# Antibody side chains at the surface of a HicA toxin

The target was a type II toxin-antitoxin system HicA family toxin from Akkermansia.

Target sequence: MRIRNLIAQLEDAGFVLVRTRGDHRIYEYRDATDHHLIAGVTIAGHDPDNAPPYLIREVRDAIEAAGGTWED

Starting antibody Fv, with heavy chain (HC) and light chain (LC) each numbered sequentially: VH: EVQLVQSGAEVKKPGESLRISCKGSGYTFTDFNIEWVRQMPGKGLEWMGDILPLNSYTNYSPSFQGHVTISADKSISTAYLQWSSLKASDTAMYYCARFLDDDPTGFEYWGQGTLVTVSS VL: DIVMTQTPLSLPVTPGEPASISCKSSQSLYSSKYGINWLTWYLQKPGQSPQLLIYWASNRASGVPDRFSGSGSGTDFTLKISRVEAEDVGVYYCQNDDLYTVTFGQGTKLEIK

Folding the sequences together gives this model.
């Protein structure tokens, strides 16, 4: 699974890119009404790279915490 | 060469508005947050917040939320810090900064600073 | 809401002597995910913008002389200068920079006595 696929699933789940630091992208999902933080995840690396297993698990966990559906 | 060039020094009165600028060059401006840092006379550094120019998403320090506005115009590679009504306590040096190219921490690039003086 | 506490606040040093600056954080800065500490050191020379010295607690930034070294983990960090030179005069800041929040220490003014 490539990093671009992880990002596509984050965006489909309503996560927003809120910050970059070097090659790190920070995505957040916030409540639509009061904007409190519900889930966050940091993506290290570039879109064409293969995602390491730990990052796949973190993205899945973040999407599920936000109430989204993860797709293998 | 990465450069951050700030607007010139300002002398203002309380209650006036002000917008200062930070222009980035030598890199893809939309790829990196611009950080704003305050230094009151004789005091230390305080992070105010940042903006991601790609989508204009802003992050504010709790101490500065609601007190300043951070914005950017990516078409001219420029970030802004602005006040709707200046106070004497806004007298300070203001820096813009950017992170290292490849590492997720450390402000490698700093603007030269903009001195803002607010006095009656 | 991490508080960064530096000691000493003023550090007079004789040229050629070592110097040591302590930075303590109110919460651990260690990231088990990345295997690093979110601790950065800066020098602000008189009349200048701050300059990056050390990131990830111990990594020297480009162009920083090897007489500067950083150490520590968790909540306790140290910046050392093995032999102070006249150009090292200024204010040293530690910084928490954990991807989400940024907090500076209050600064340590290094002076030649």

All structures and outcomes here were predicted by computation, and none was tested experimentally.

## Trial 1

HC N33→E / HC L52→D / HC Y57→R / HC L100→M was strongly disfavored by the calculation, so the starting design remained the baseline. HC N33 in CDR-H1 had hydrogen-bonded to target T20, while HC L52 and Y57 in CDR-H2 had covered target V16, L17, V18 and T20. HC L100 only grazed target G22. The variant could not be placed reliably. Putting charges against a largely nonpolar stretch of strand may have been costly.

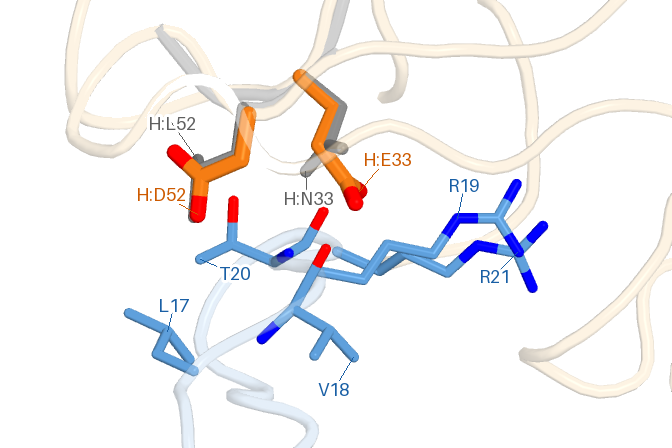
HC N33→E / HC L52→D, overlaid on the earlier pose near target L17 to R21, with old side chains gray, new ones orange and target residues blue. In every panel, a dashed line is a polar contact in that particular model; the text counts only contacts that most of the models share.

## Trial 2

The calculation disfavored LC V102→E, and the baseline stayed. This CDR-L3 valine had made only marginal contact with target R21. Glutamate can pair with arginine, but the model found no dependable pose, leaving the outcome unexplained.

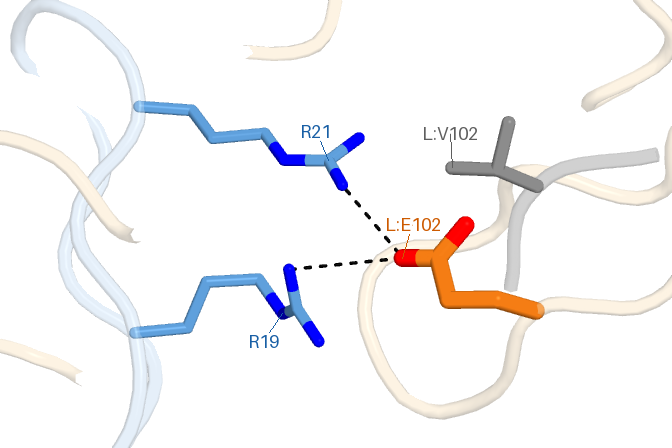
LC V102→E beside target R19 and R21.

## Trial 3

HC N33→T / HC L100→G / HC D103→G was favored and became the baseline. HC T33 still lay against target R19 and hydrogen-bonded to target T20, now also through its own backbone. In CDR-H3, HC G100 merely brushed target G22, as leucine had. HC G103 made a backbone hydrogen bond to target D23, where aspartate had only skimmed target R21 and G22.

Glycine's flexibility and the removal of a negative charge may have let the loop approach that acidic residue, though no replacement was tested separately.

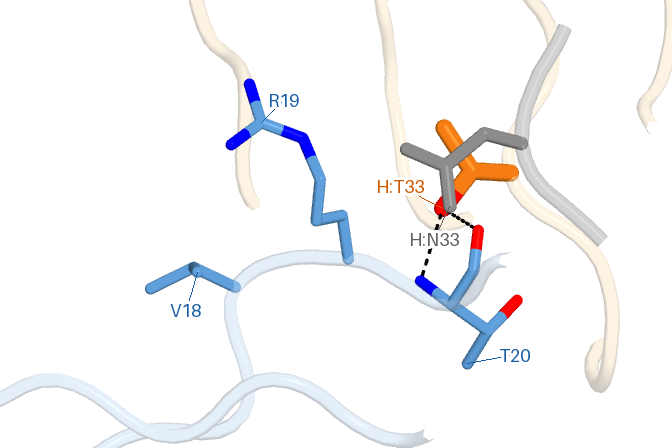
HC N33→T with target V18, R19 and T20.

## Trial 4

The calculation favored LC D97→V / LC L99→S / LC Y100→D / LC V102→E, and this rebuilt CDR-L3 was carried forward. LC E102 formed salt bridges with target R19 and R21. LC V97 preserved a backbone hydrogen bond to target R21. LC S99 gave up packing on target T42 but bonded through its backbone to both arginines, and LC D100 traded packing on target I26 for a backbone bond to target R19.

The glutamate disfavored in trial 2 was thus part of a favored set. Its charge pairing probably depended on the surrounding loops, which had changed in both chains.

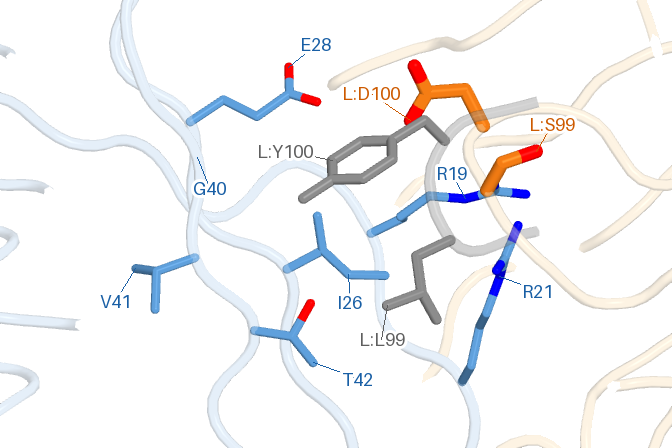
LC Y100→D / LC L99→S among target R19, R21, I26, E28 and G40 to T42.

## Trial 5

HC F99→L / HC G103→A was strongly disfavored and was dropped. In CDR-H3, HC F99 had rested on target R21, and HC G103 had bonded to target D23. No trustworthy pose emerged. Leucine lacks the aromatic face that suits arginine, and alanine restricts the backbone more than glycine, so either could have contributed.

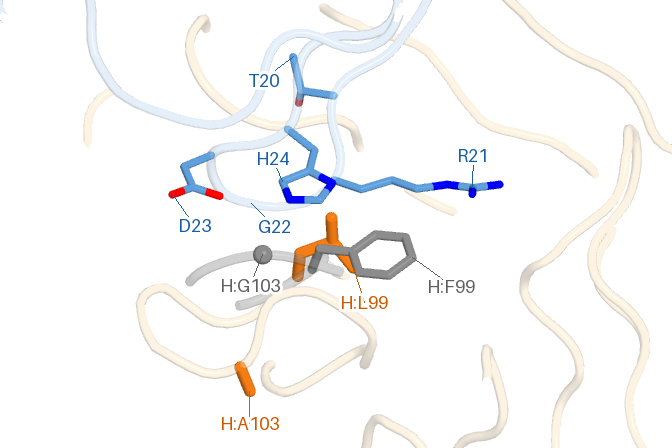
HC F99→L / HC G103→A, overlaid on the earlier pose beside target T20 to H24.

## Trial 6

With HC Y57→W / HC D102→K, the design was strongly disfavored, and the baseline held. HC Y57 had lain against target V18, while HC D102 in CDR-H3 scarcely reached target G22 and D23. Lysine might have complemented that target aspartate, but the complex could not be modelled with confidence. The larger indole may have fitted poorly on the strand.

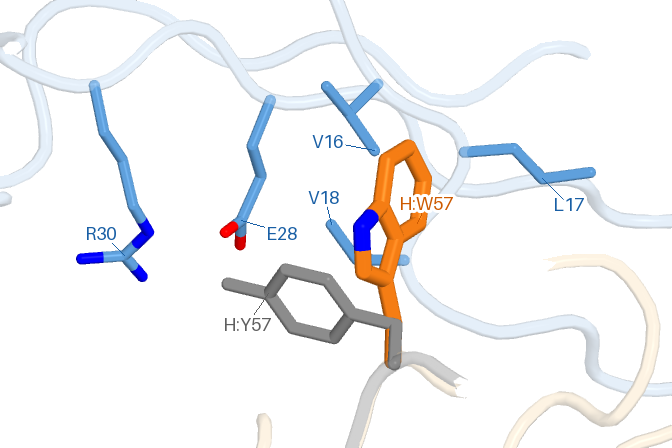
HC Y57→W, overlaid on the earlier pose near target V16 to V18, E28 and R30.

## Trial 7

The calculation strongly disfavored HC L52→G, which was discarded. Leucine had packed against target L17, and with glycine the placement became uncertain. This lone replacement suggested that CDR-H2 needed a side chain here, either to cover the target's leucine or to hold its own shape.

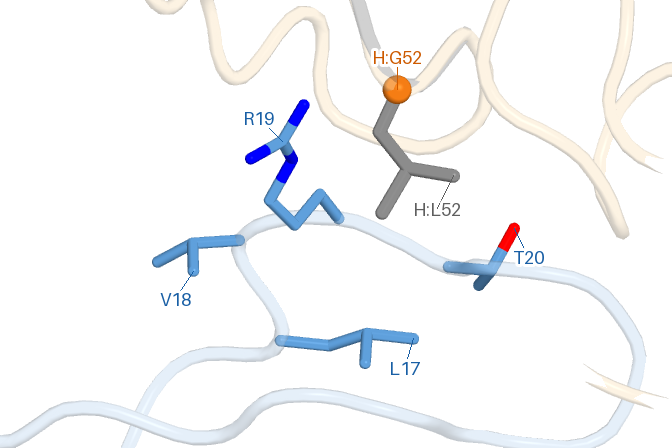
HC L52→G, overlaid on the earlier pose along target L17 to T20.

## Trial 8

HC L52→V was favored, giving a new baseline. Where leucine had reached only target L17, valine packed along target L17, V18 and R19. Nearby, HC Y57 contacted target V16, HC W47 met target R19, and HC T33 added a hydrogen bond to target T20, although HC D31 lost its backbone bond to that threonine. The shorter, branched side chain probably let the loop settle closer while preserving nonpolar contact.

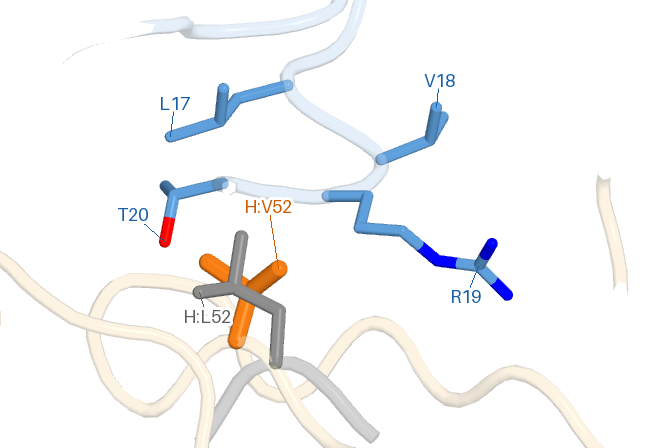
HC L52→V against target L17 to T20.

## Trial 9

LC I36→E / LC D98→W was favored by the calculation and adopted as the baseline. LC position 36, in CDR-L1, had no persistent target contact before or after. In CDR-L3, LC W98 made a backbone hydrogen bond to target R21, which aspartate had hardly touched. Meanwhile, HC W47 and LC S99 lost their contacts with target R19. The contacts did not clearly explain the gain, which may have come from loop shape.

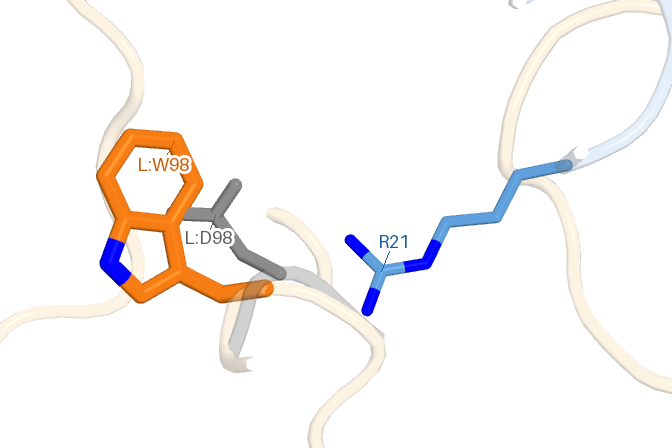
LC D98→W next to target R21.

## Trial 10

The calculation strongly disfavored HC D50→E / LC E102→W, leaving the baseline in place. In CDR-H2, HC E50 retained aspartate's salt bridge to target R19. LC W102 packed on target R19 and R21 but could not reproduce glutamate's salt bridges. LC D100 gained one to target R19, apparently without making up the loss. Charge pairing from LC position 102 seemed more useful than bulk, although lengthening HC D50 may also have hurt.

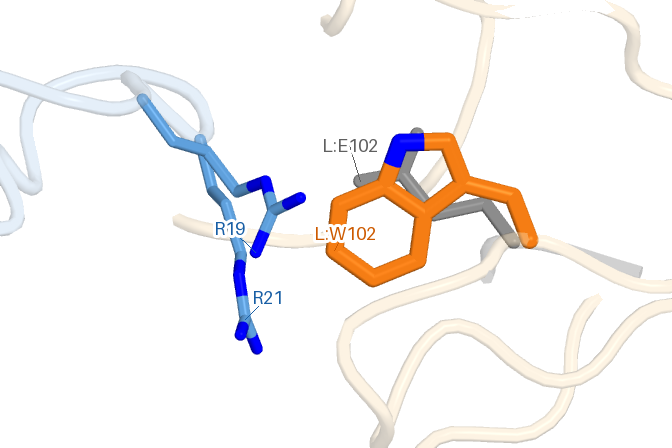
LC E102→W with target R19 and R21.

## Trial 11

HC F32→L / HC D50→Q / HC D101→M / LC Y34→L was strongly disfavored and was not kept. Both leucines preserved CDR1 packing, HC L32 on target G22 and LC L34 on target H24. Neutral HC Q50 touched target R19 without a salt bridge, and HC M101 lost aspartate's backbone-to-backbone hydrogen bond with target D23. LC D100 and E102 also lost their bonds to target R19. The weakened network around that arginine was a plausible cause.

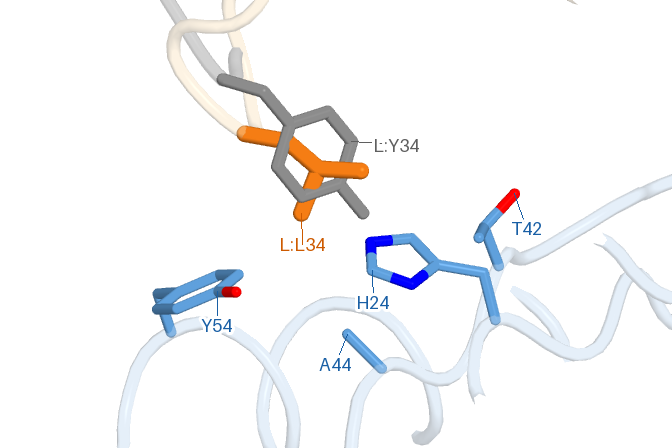
LC Y34→L near target H24, T42, A44 and Y54.

## Trial 12

The baseline also stayed after HC F32→L / HC V52→I / HC D101→G, which the calculation strongly disfavored. HC I52 touched the same strand residues as valine, and HC G101 kept the backbone bond to target D23. HC L32 only grazed target T20 and G22, where phenylalanine had packed on the glycine. These modest contact changes did not account well for so large a decline.

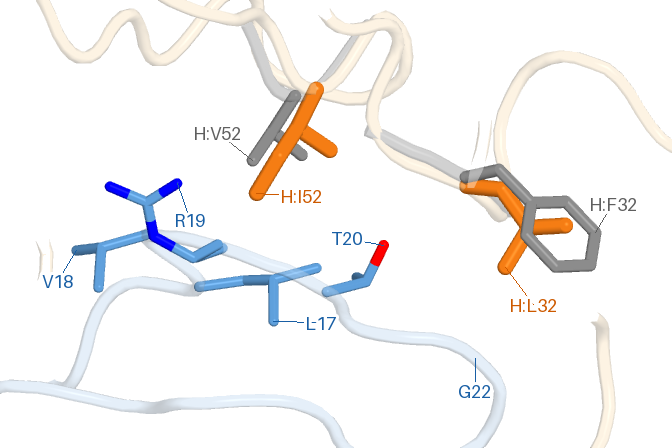
HC V52→I / HC F32→L beside target L17 to T20 and G22.

## Trial 13

HC Y57→W / HC F99→A / LC S99→R was strongly disfavored and set aside. HC Y57 had covered target V16 and V18, while HC F99 and the backbone of LC S99 had engaged target R21. No reliable pose was obtained. Removing an aromatic partner from that arginine while adding positive charge nearby may have been damaging, and the tryptophan had already appeared in a disfavored pair.

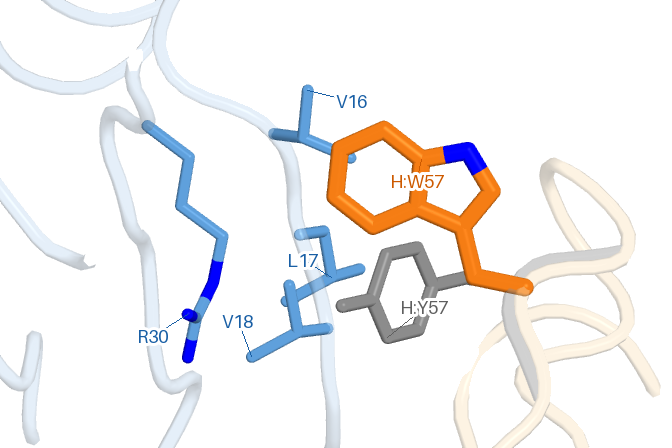
HC Y57→W, overlaid on the earlier pose near target V16 to V18 and R30.

## Trial 14

The calculation strongly disfavored HC V52→W / LC E102→Y, so neither was retained. Valine had fitted along target L17 to R19, and glutamate had paired with target R19 and R21. The variant's position was uncertain. Tryptophan may have crowded the strand, and tyrosine removed the negative charge facing the arginines.

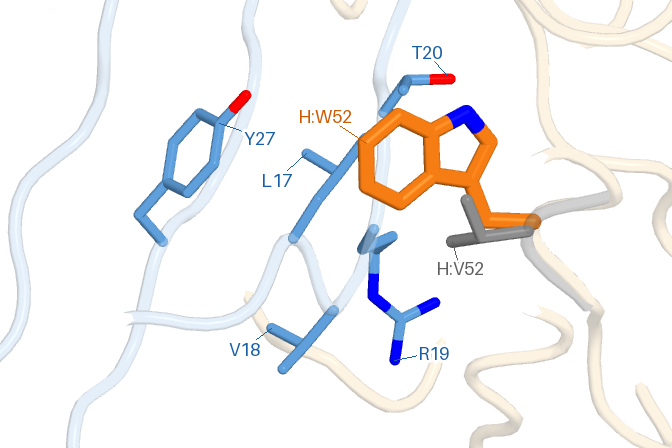
HC V52→W, overlaid on the earlier pose near target L17 to T20 and Y27.

## Trial 15

HC F99→L / LC D100→V / LC E102→G left the baseline unchanged, being strongly disfavored. The original residues had supplied packing on target R21, a backbone bond to target R19 and salt bridges to both, respectively. The model could not settle on a pose, plausibly because the arginines lost aromatic and acidic partners together.

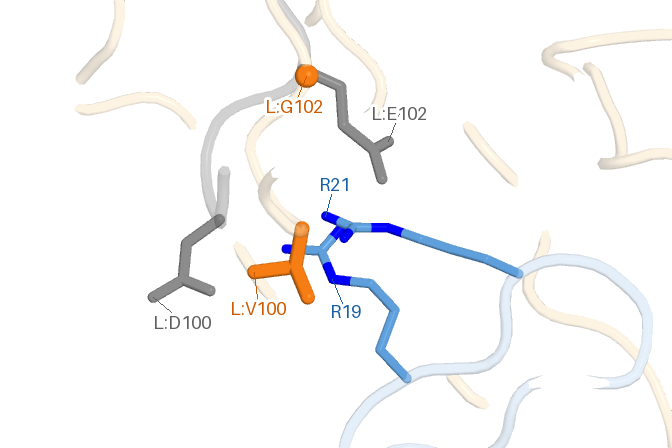
LC D100→V / LC E102→G, overlaid on the earlier pose by target R19 and R21.

## Trial 16

HC F32→L / HC G103→E / LC Y34→R / LC D100→N was strongly disfavored and was not adopted. HC L32 loosened the contact with target G22, and HC E103 lost glycine's backbone bond to target D23. LC R34 hydrogen-bonded to target H24 in place of tyrosine's packing, while LC N100 kept its backbone bond to target R19. Elsewhere, LC W98 lost its bond to target R21, and HC D102 came close to target D23. Repulsion between these acidic residues may have added to the cost.

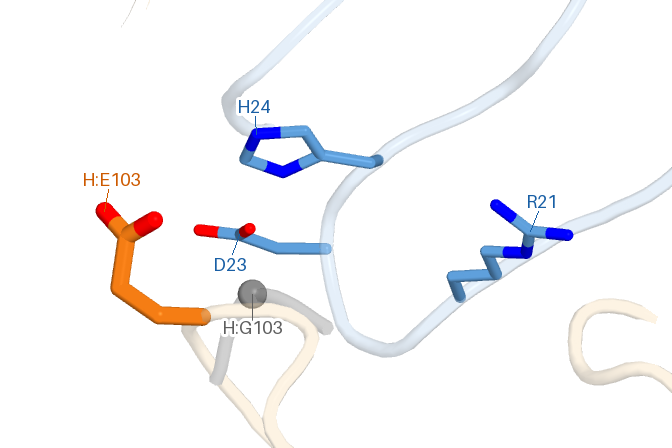
HC G103→E beside target R21, D23 and H24.

## What the target wanted from a binder

The best design was the baseline from trial 9, which combined the replacements from trials 3, 4, 8 and 9. The calculation strongly favored it over the start and modelled its interface confidently.

Final sequences: VH: EVQLVQSGAEVKKPGESLRISCKGSGYTFTDFTIEWVRQMPGKGLEWMGDIVPLNSYTNYSPSFQGHVTISADKSISTAYLQWSSLKASDTAMYYCARFGDDGPTGFEYWGQGTLVTVSS VL: DIVMTQTPLSLPVTPGEPASISCKSSQSLYSSKYGENWLTWYLQKPGQSPQLLIYWASNRASGVPDRFSGSGSGTDFTLKISRVEAEDVGVYYCQNVWSDTETFGQGTKLEIK

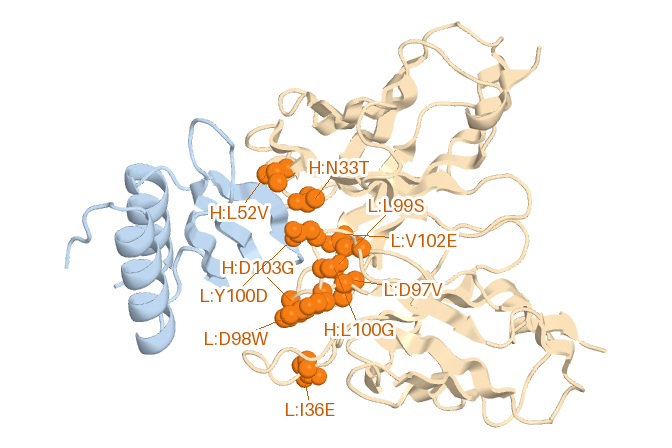
The final complex, with the target pale blue, the binder pale orange and side chains that differ from the start as orange spheres.

The predictions favored an interface centered on target R19 and R21. Acidic HC D50 paired with target R19, LC E102 paired with both, and aromatic HC F99 lay on target R21. LC positions 97 to 100 contributed backbone hydrogen bonds, so loop shape probably mattered alongside charge.

Along target V16 to T20, the predictions favored compact, nonpolar HC V52, with aromatic HC Y57 beside it and small, polar HC T33 at target T20. At the target's G22–D23 loop, the preferred design had aromatic HC F32 and flexible HC G103. LC Y34 packed on target H24, and positively charged LC K33 paired with target E58 on a helix.

The calculation argued against glycine at HC position 52. It also disfavored sets that removed the arginines' acidic partners, replaced HC F32, Y57 or F99, or enlarged HC V52 or G103, although those grouped replacements left individual blame uncertain.